User: The target is the ThiamineS protein from Methanothrix.

Target sequence: MISVSVRIFAGVESERQLVLPEGTSYYEILDLLGINPETVAITRDGVPVPFNDLVLPGEIEIIRVVSAG

Starting minibinder: SDEREEARRRWRALSSDARNLLTDAYRLVIEYLRSGGGDEEFAKELEEVRKKIIEQLKKDGISASEALERLKYYFGLSDADPQFKFLKEWLN

All structures and binding effects discussed here are computed predictions, with no experimental test behind them.

The first candidate is F75I. The binder's F75, on helix 4, rests against target P48, V49 and P50 and shares a backbone hydrogen bond with F51. What does isoleucine do?

Model: It is predicted to be severely damaging, and the starting design remains the reference. No reliable bound arrangement emerges. Isoleucine is hydrophobic too, but it is shorter and branches near the backbone, so it probably cannot cover this target loop as a flat ring does.

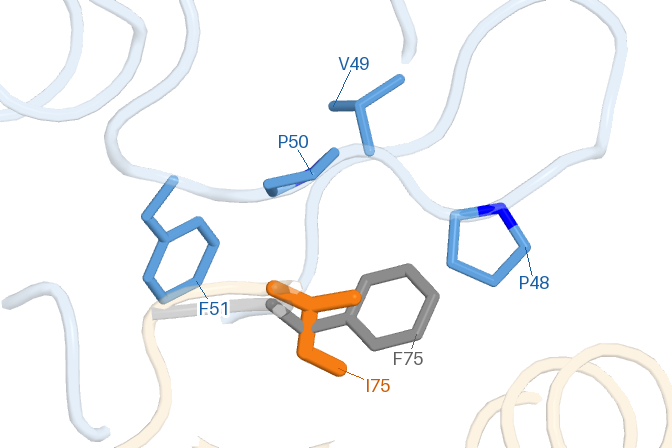
F75I overlaid on the earlier pose by target P48, V49, P50 and F51, with the old side chain gray, the new one orange and the target blue. Dashes in these pictures mark polar contacts in a single prediction; the discussion ignores those that don't recur across predictions.

User: The binder's R27, on helix 2, also lies against target P48. How does R27L fare?

Model: This mutation is predicted to be very damaging as well, leaving the binder's placement uncertain. Arginine may offer a useful combination, a long stem to lay against the proline and a charged tip that can stay in water.

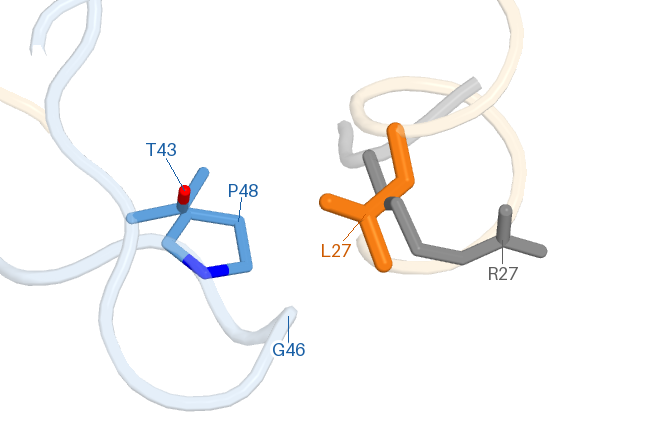
R27L beside target T43, G46 and P48.

User: What about R27H, with a polar ring in place of that arginine next to P48?

Model: Again the prediction is heavy damage, with no dependable pose. Neither a greasy nor a polar replacement works, which suggests that arginine's reach or charge matters. R27 stays.

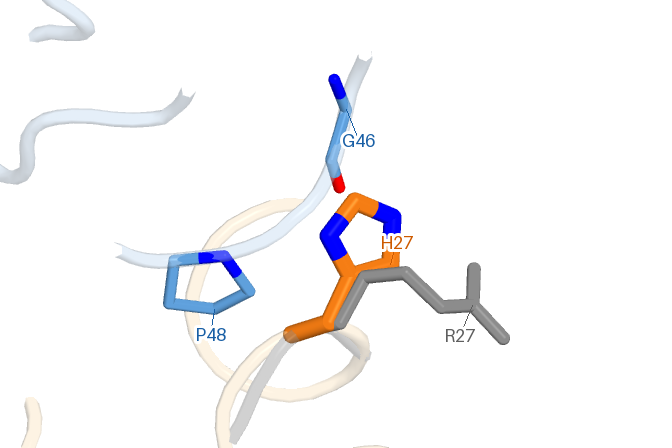
R27H overlaid on the earlier pose near target G46 and P48.

User: Next is Y26A+D81E. The binder's Y26 sits on target P48 from helix 2, while its loop residue D81 only grazes target P37 and E38.

Model: The pair is predicted to be strongly damaging, and the complex cannot be modeled with confidence. Alanine removes a ring from the proline, and glutamate could push a negative charge closer to E38. Either might be responsible.

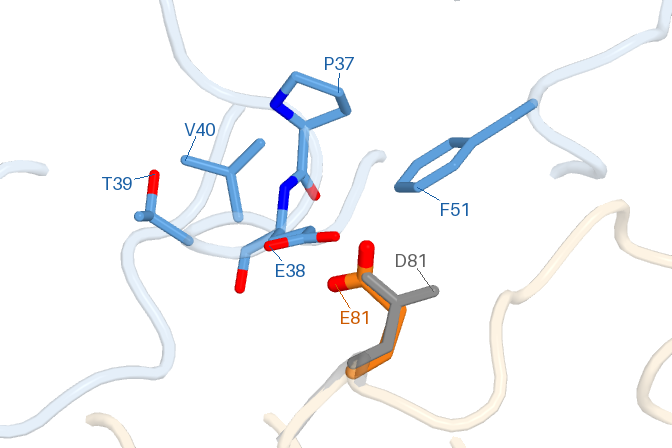
D81E overlaid on the earlier pose among target P37, E38, T39, V40 and F51.

User: In the same binder loop, A80 touches target E38. What happens with A80R?

Model: A80R is predicted to be advantageous and becomes the reference. The arginine still lies against E38 and now forms a salt bridge with it. The gain likely comes from giving that acidic side chain an oppositely charged partner.

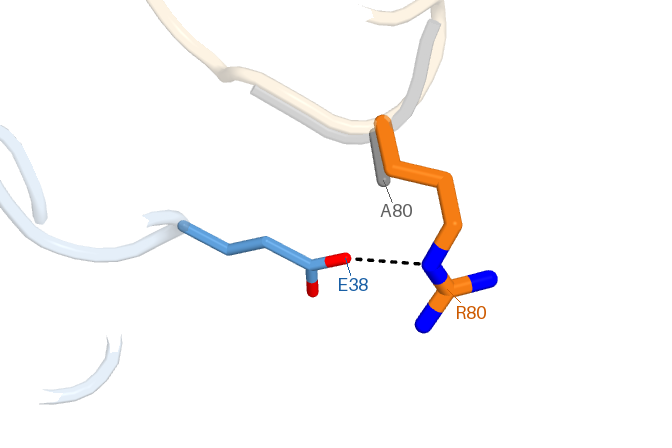
A80R with target E38.

User: On that background, how does Y26F+R27M do? Both original binder residues contact target P48.

Model: Severe damage is predicted, and no trustworthy pose remains. Phenylalanine keeps the ring without the hydroxyl, and methionine keeps much of the length without the charge. Given the other R27 replacements, losing arginine could suffice to explain this, so the value of the hydroxyl is unresolved.

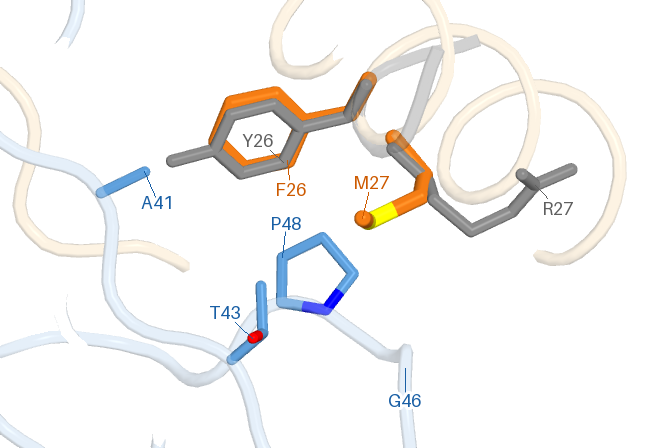
Y26F+R27M near target A41, T43, G46 and P48.

User: Farther along helix 2, the binder's L33 meets target V65. What about L33M?

Model: It is predicted to be damaging, though less drastically, so leucine stays. Methionine still touches V65, and the contacts alone do not explain the drop. Perhaps the more rigid, branched leucine fits better against valine.

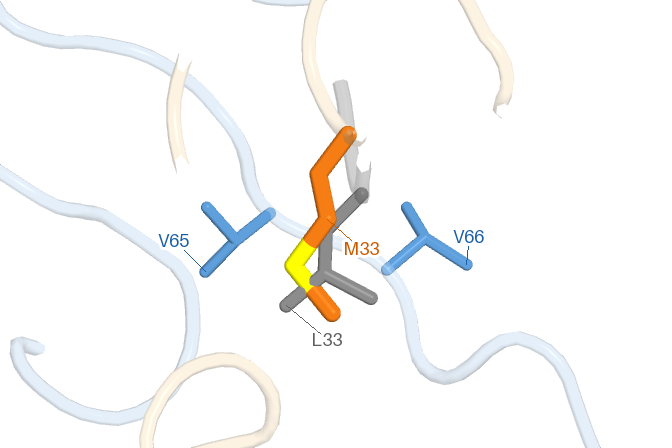
L33M beside target V65 and V66.

User: The next candidate is D81S, at the binder aspartate that brushes target P37 and E38.

Model: The prediction is that it is advantageous, so the reference now carries A80R+D81S. Serine itself hardly touches E38, but its binder neighbors engage: L77 settles against target F51, S78 hydrogen-bonds to E38, and Q83 hydrogen-bonds to the backbone of target V40. Removing a negative charge near E38 plausibly lets this whole stretch sit closer.

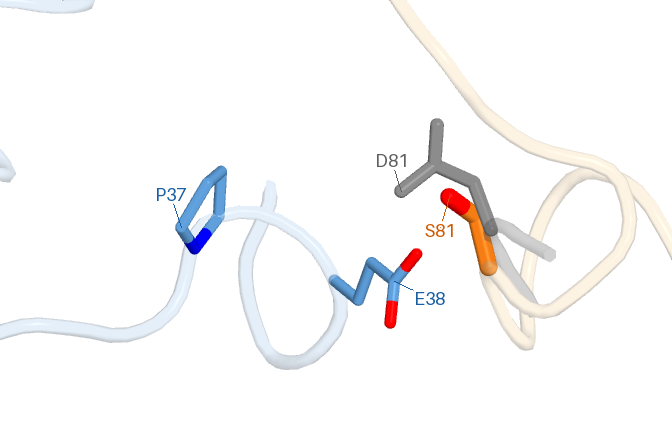
D81S near target P37 and E38.

User: What does R4Y+I62V do? The binder's R4, on helix 1, lies against target N52 and hydrogen-bonds to its backbone. Its loop residue I62 makes no lasting contact with the target.

Model: Together they are predicted to be advantageous, and both join the reference. Y4 rests on N52 without the hydrogen bond, V62 stays off the interface, and the binder's L33 gains contact with target A68. The ring may suit the surface at N52, or valine may subtly adjust the binder's fold, but neither mutation can be credited alone.

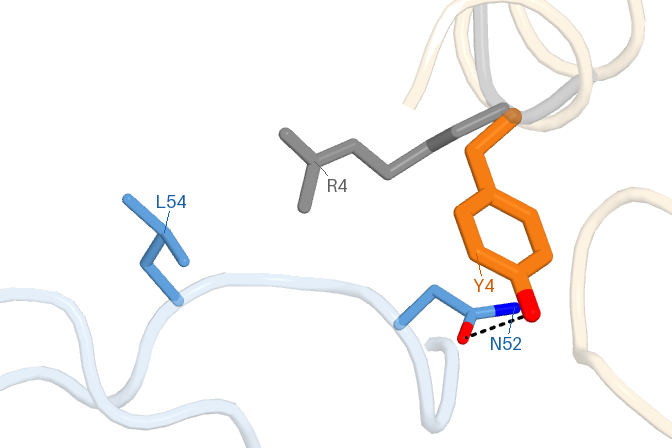
R4Y beside target N52 and L54.

User: The binder's G37, in a loop, just skims target A68. How about G37E?

Model: It is predicted to be tolerated, with essentially no change, and the reference keeps glycine. The glutamate finds no steady partner, and L33 loses its contact with A68, which suggests that contact contributes little.

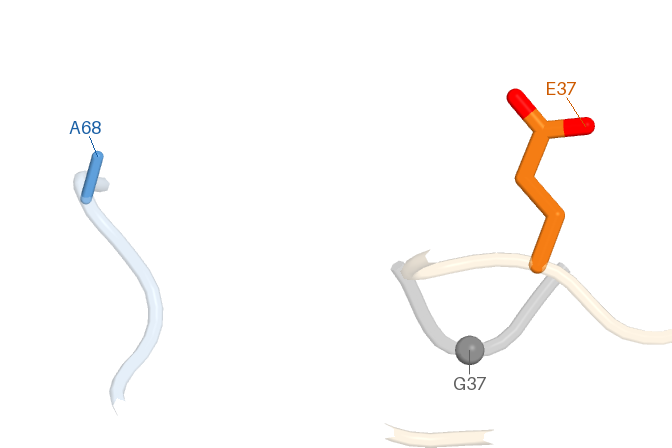
G37E near target A68.

User: And Y26N, replacing the binder tyrosine that lies on target P48?

Model: That mutation is predicted to be highly damaging. Asparagine still reaches P48, while the binder's Q83 loses its hydrogen bond to target V40. Aromatic rings stack well on proline, and a small amide is probably a poor substitute. With no accompanying mutation, this candidate shows that Y26 itself matters to the prediction.

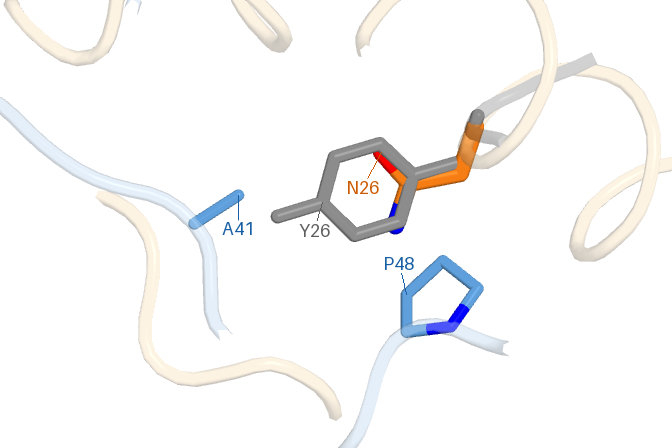
Y26N beside target A41 and P48.

User: The binder's E89, on helix 5, has no persistent target contact. What comes of E89R?

Model: The charge reversal is predicted to be tolerated, with no real gain, and is not kept. Arginine makes no lasting contact either. Positive charge apparently needs a partner within reach to help, as at position 80.

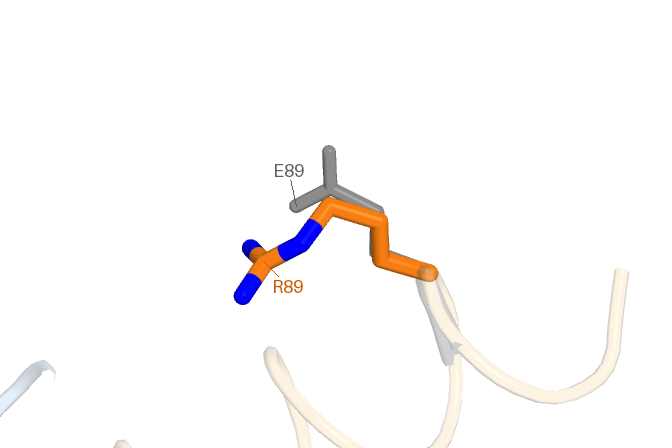
E89R, with no target residue near enough to be drawn.

User: Consider F75T+P82T. The binder's F75 covers target P48 through P50 and bonds to the F51 backbone, and its P82, on helix 5, rests on target V65 and V66.

Model: This candidate is predicted to be badly damaging. T75 keeps the backbone bond but loses the packing. T82 still meets both valines and adds hydrogen bonding to the E38 backbone. Elsewhere, binder I30, L33 and S78 lose their contact with target I63, contact with A68 and hydrogen bond to E38, respectively. The new bonding evidently cannot offset the losses, and the missing ring is a likely, though not isolated, cause.

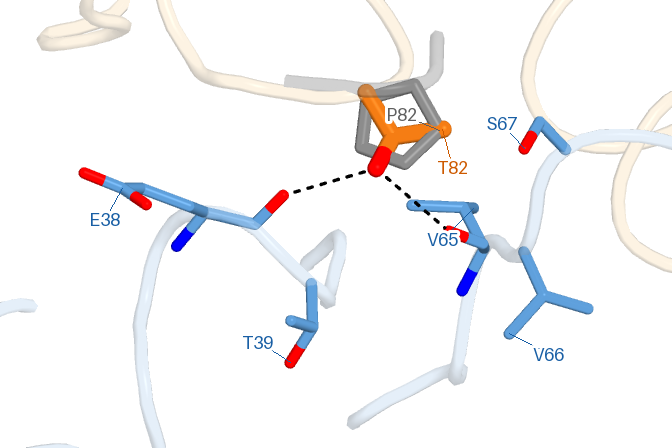
P82T among target E38, T39, V65, V66 and S67.

User: In the reference, the binder's loop residue L77 leans on target F51. What is the effect of L77Y?

Model: Major damage is predicted. Tyrosine makes no steady contact with the target, so the packing on F51 is lost. The larger ring with its polar tip may not fit where leucine tucks in.

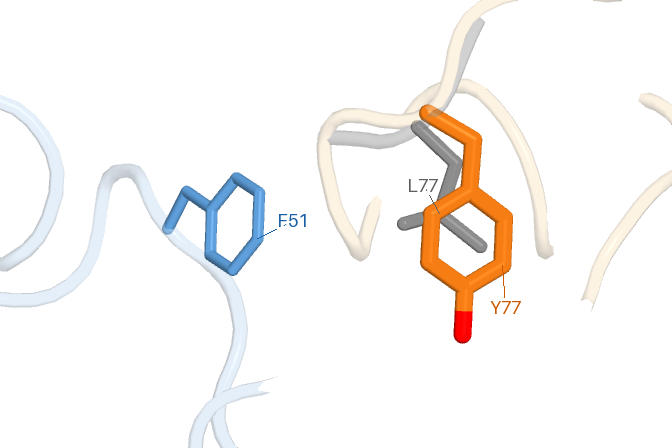
L77Y near target F51.

User: How does R8S+F75D fare? The binder's R8, on helix 1, forms a salt bridge with target D53, and F75 is the ring over P48, V49 and P50.

Model: The combination is predicted to be severely damaging. S8 loses touch with the target, and D75 retains only the backbone bond to F51. A carboxylate is presumably ill suited to that nonpolar patch, but the cost of breaking the salt bridge cannot be separated from it.

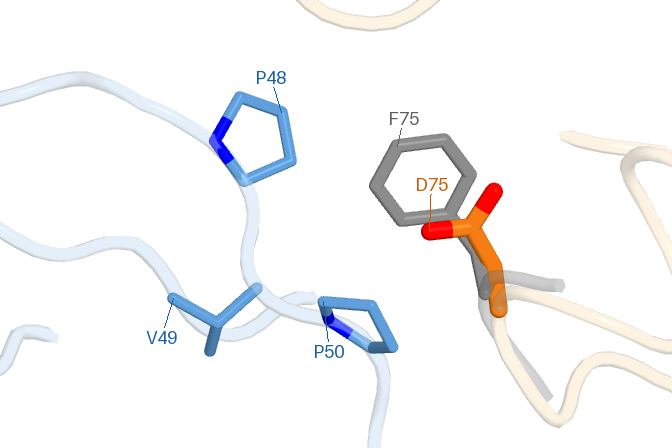
F75D by target P48, V49 and P50.

User: What about S81K+P82E? The binder's S81 lightly touches target E38, and P82 sits against V65 and V66.

Model: These mutations are predicted to be very damaging together. K81 finds no stable partner, and E82 only skims target V65, V66 and S67. The interface shifts, with binder Y4, R80 and Q83 picking up target P50, F51 and V65, respectively. Meanwhile, the L33 contact with A68 disappears, as do the hydrogen bonds from F75 to F51 and from S78 to E38. Putting a charge in place of a rigid proline beside the valines may be the trouble, although lysine could contribute.

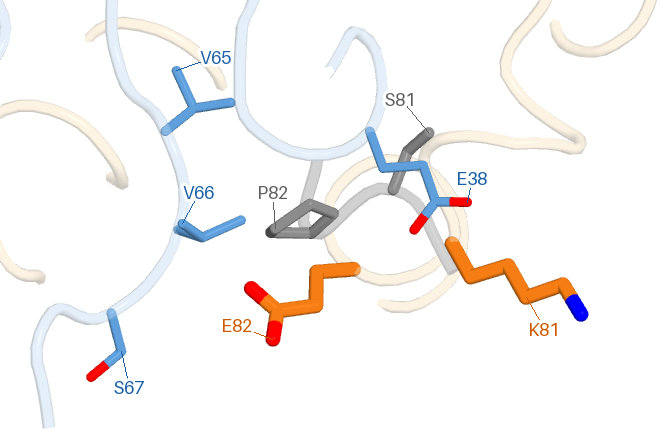
S81K+P82E near target E38, V65, V66 and S67.

User: Now take G37E+E89R, combining the mutation at the binder glycine that skims target A68 with the one at the glutamate away from the interface.

Model: As with each alone, the pair is predicted to be tolerated and about neutral, so the reference stands. Neither new side chain holds on to the target. The binder's T23 gains contact with target P48 while L33 loses A68, with no apparent net effect.

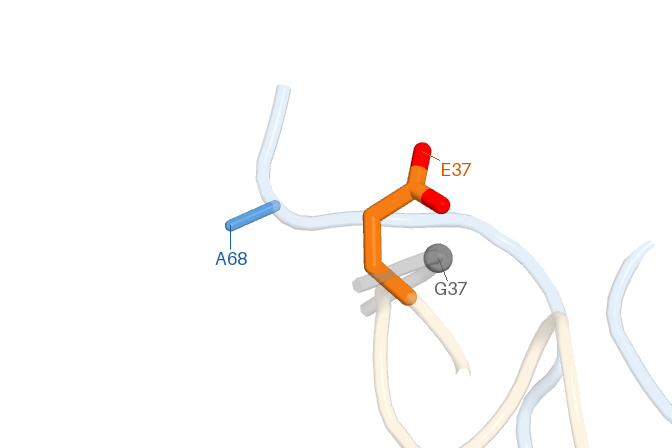
G37E from the paired mutations, near target A68.

User: The binder's loop residue S78 lies against target E38 and hydrogen-bonds to it. What does S78T do?

Model: Threonine is predicted to be tolerated, with no clear benefit, and serine stays. Both interactions with E38 persist, probably because the hydroxyl is preserved and there is room for the extra methyl group.

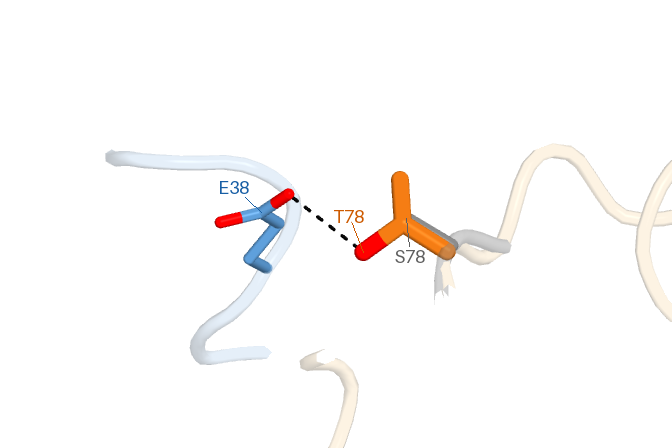
S78T with target E38.

User: Which design comes out best overall?

Model: The reference carrying R4Y+I62V+A80R+D81S. It is predicted to be much better than the starting design, and its interface is modeled with confidence.

Final sequence: SDEYEEARRRWRALSSDARNLLTDAYRLVIEYLRSGGGDEEFAKELEEVRKKIIEQLKKDGVSASEALERLKYYFGLSDRSPQFKFLKEWLN

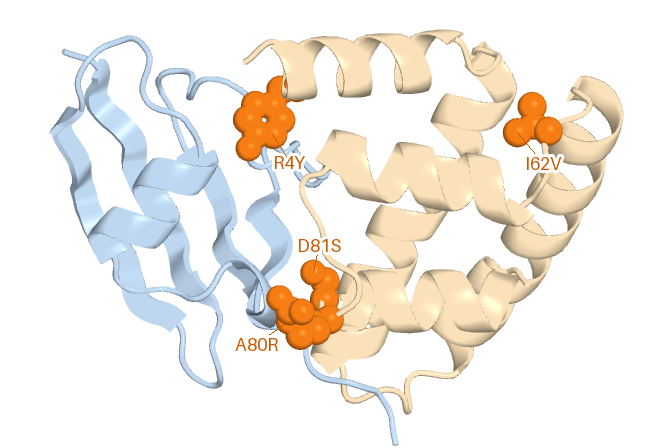
The whole final complex, with the target pale blue, the binder pale orange and the side chains that differ from the start as orange spheres.

User: What does this target want from a binder?

Model: The predictions favor close packing around the target loop from P48 to F51. That means aromatic rings at binder positions 26 and 75, arginine at 27 and leucine at 77, with Y74 also resting on target P50. Beside that loop, binder I30 and R34 cover the patch formed by target F9, A41 and I63, though neither they nor Y74 are varied here. Near target V65, leucine is preferred to methionine at binder position 33, and proline looks the safest choice at 82, where the only evidence comes from paired mutations.

Around target E38, the predictions favor arginine at binder position 80, a small hydroxyl side chain at 78 and serine over aspartate at 81, an arrangement that lets Q83 reach the target V40 backbone. At the other edge, the best design has binder Y4 on target N52 and R8 paired with D53, although their individual contributions are unknown.

The changes to avoid are shrinking the rings at binder positions 26 and 75, replacing R27, putting a bulky ring at 77 and leaving an acid at 81. Binder positions 37 and 89 accept the charged replacements tried, but offer no predicted gain in binding.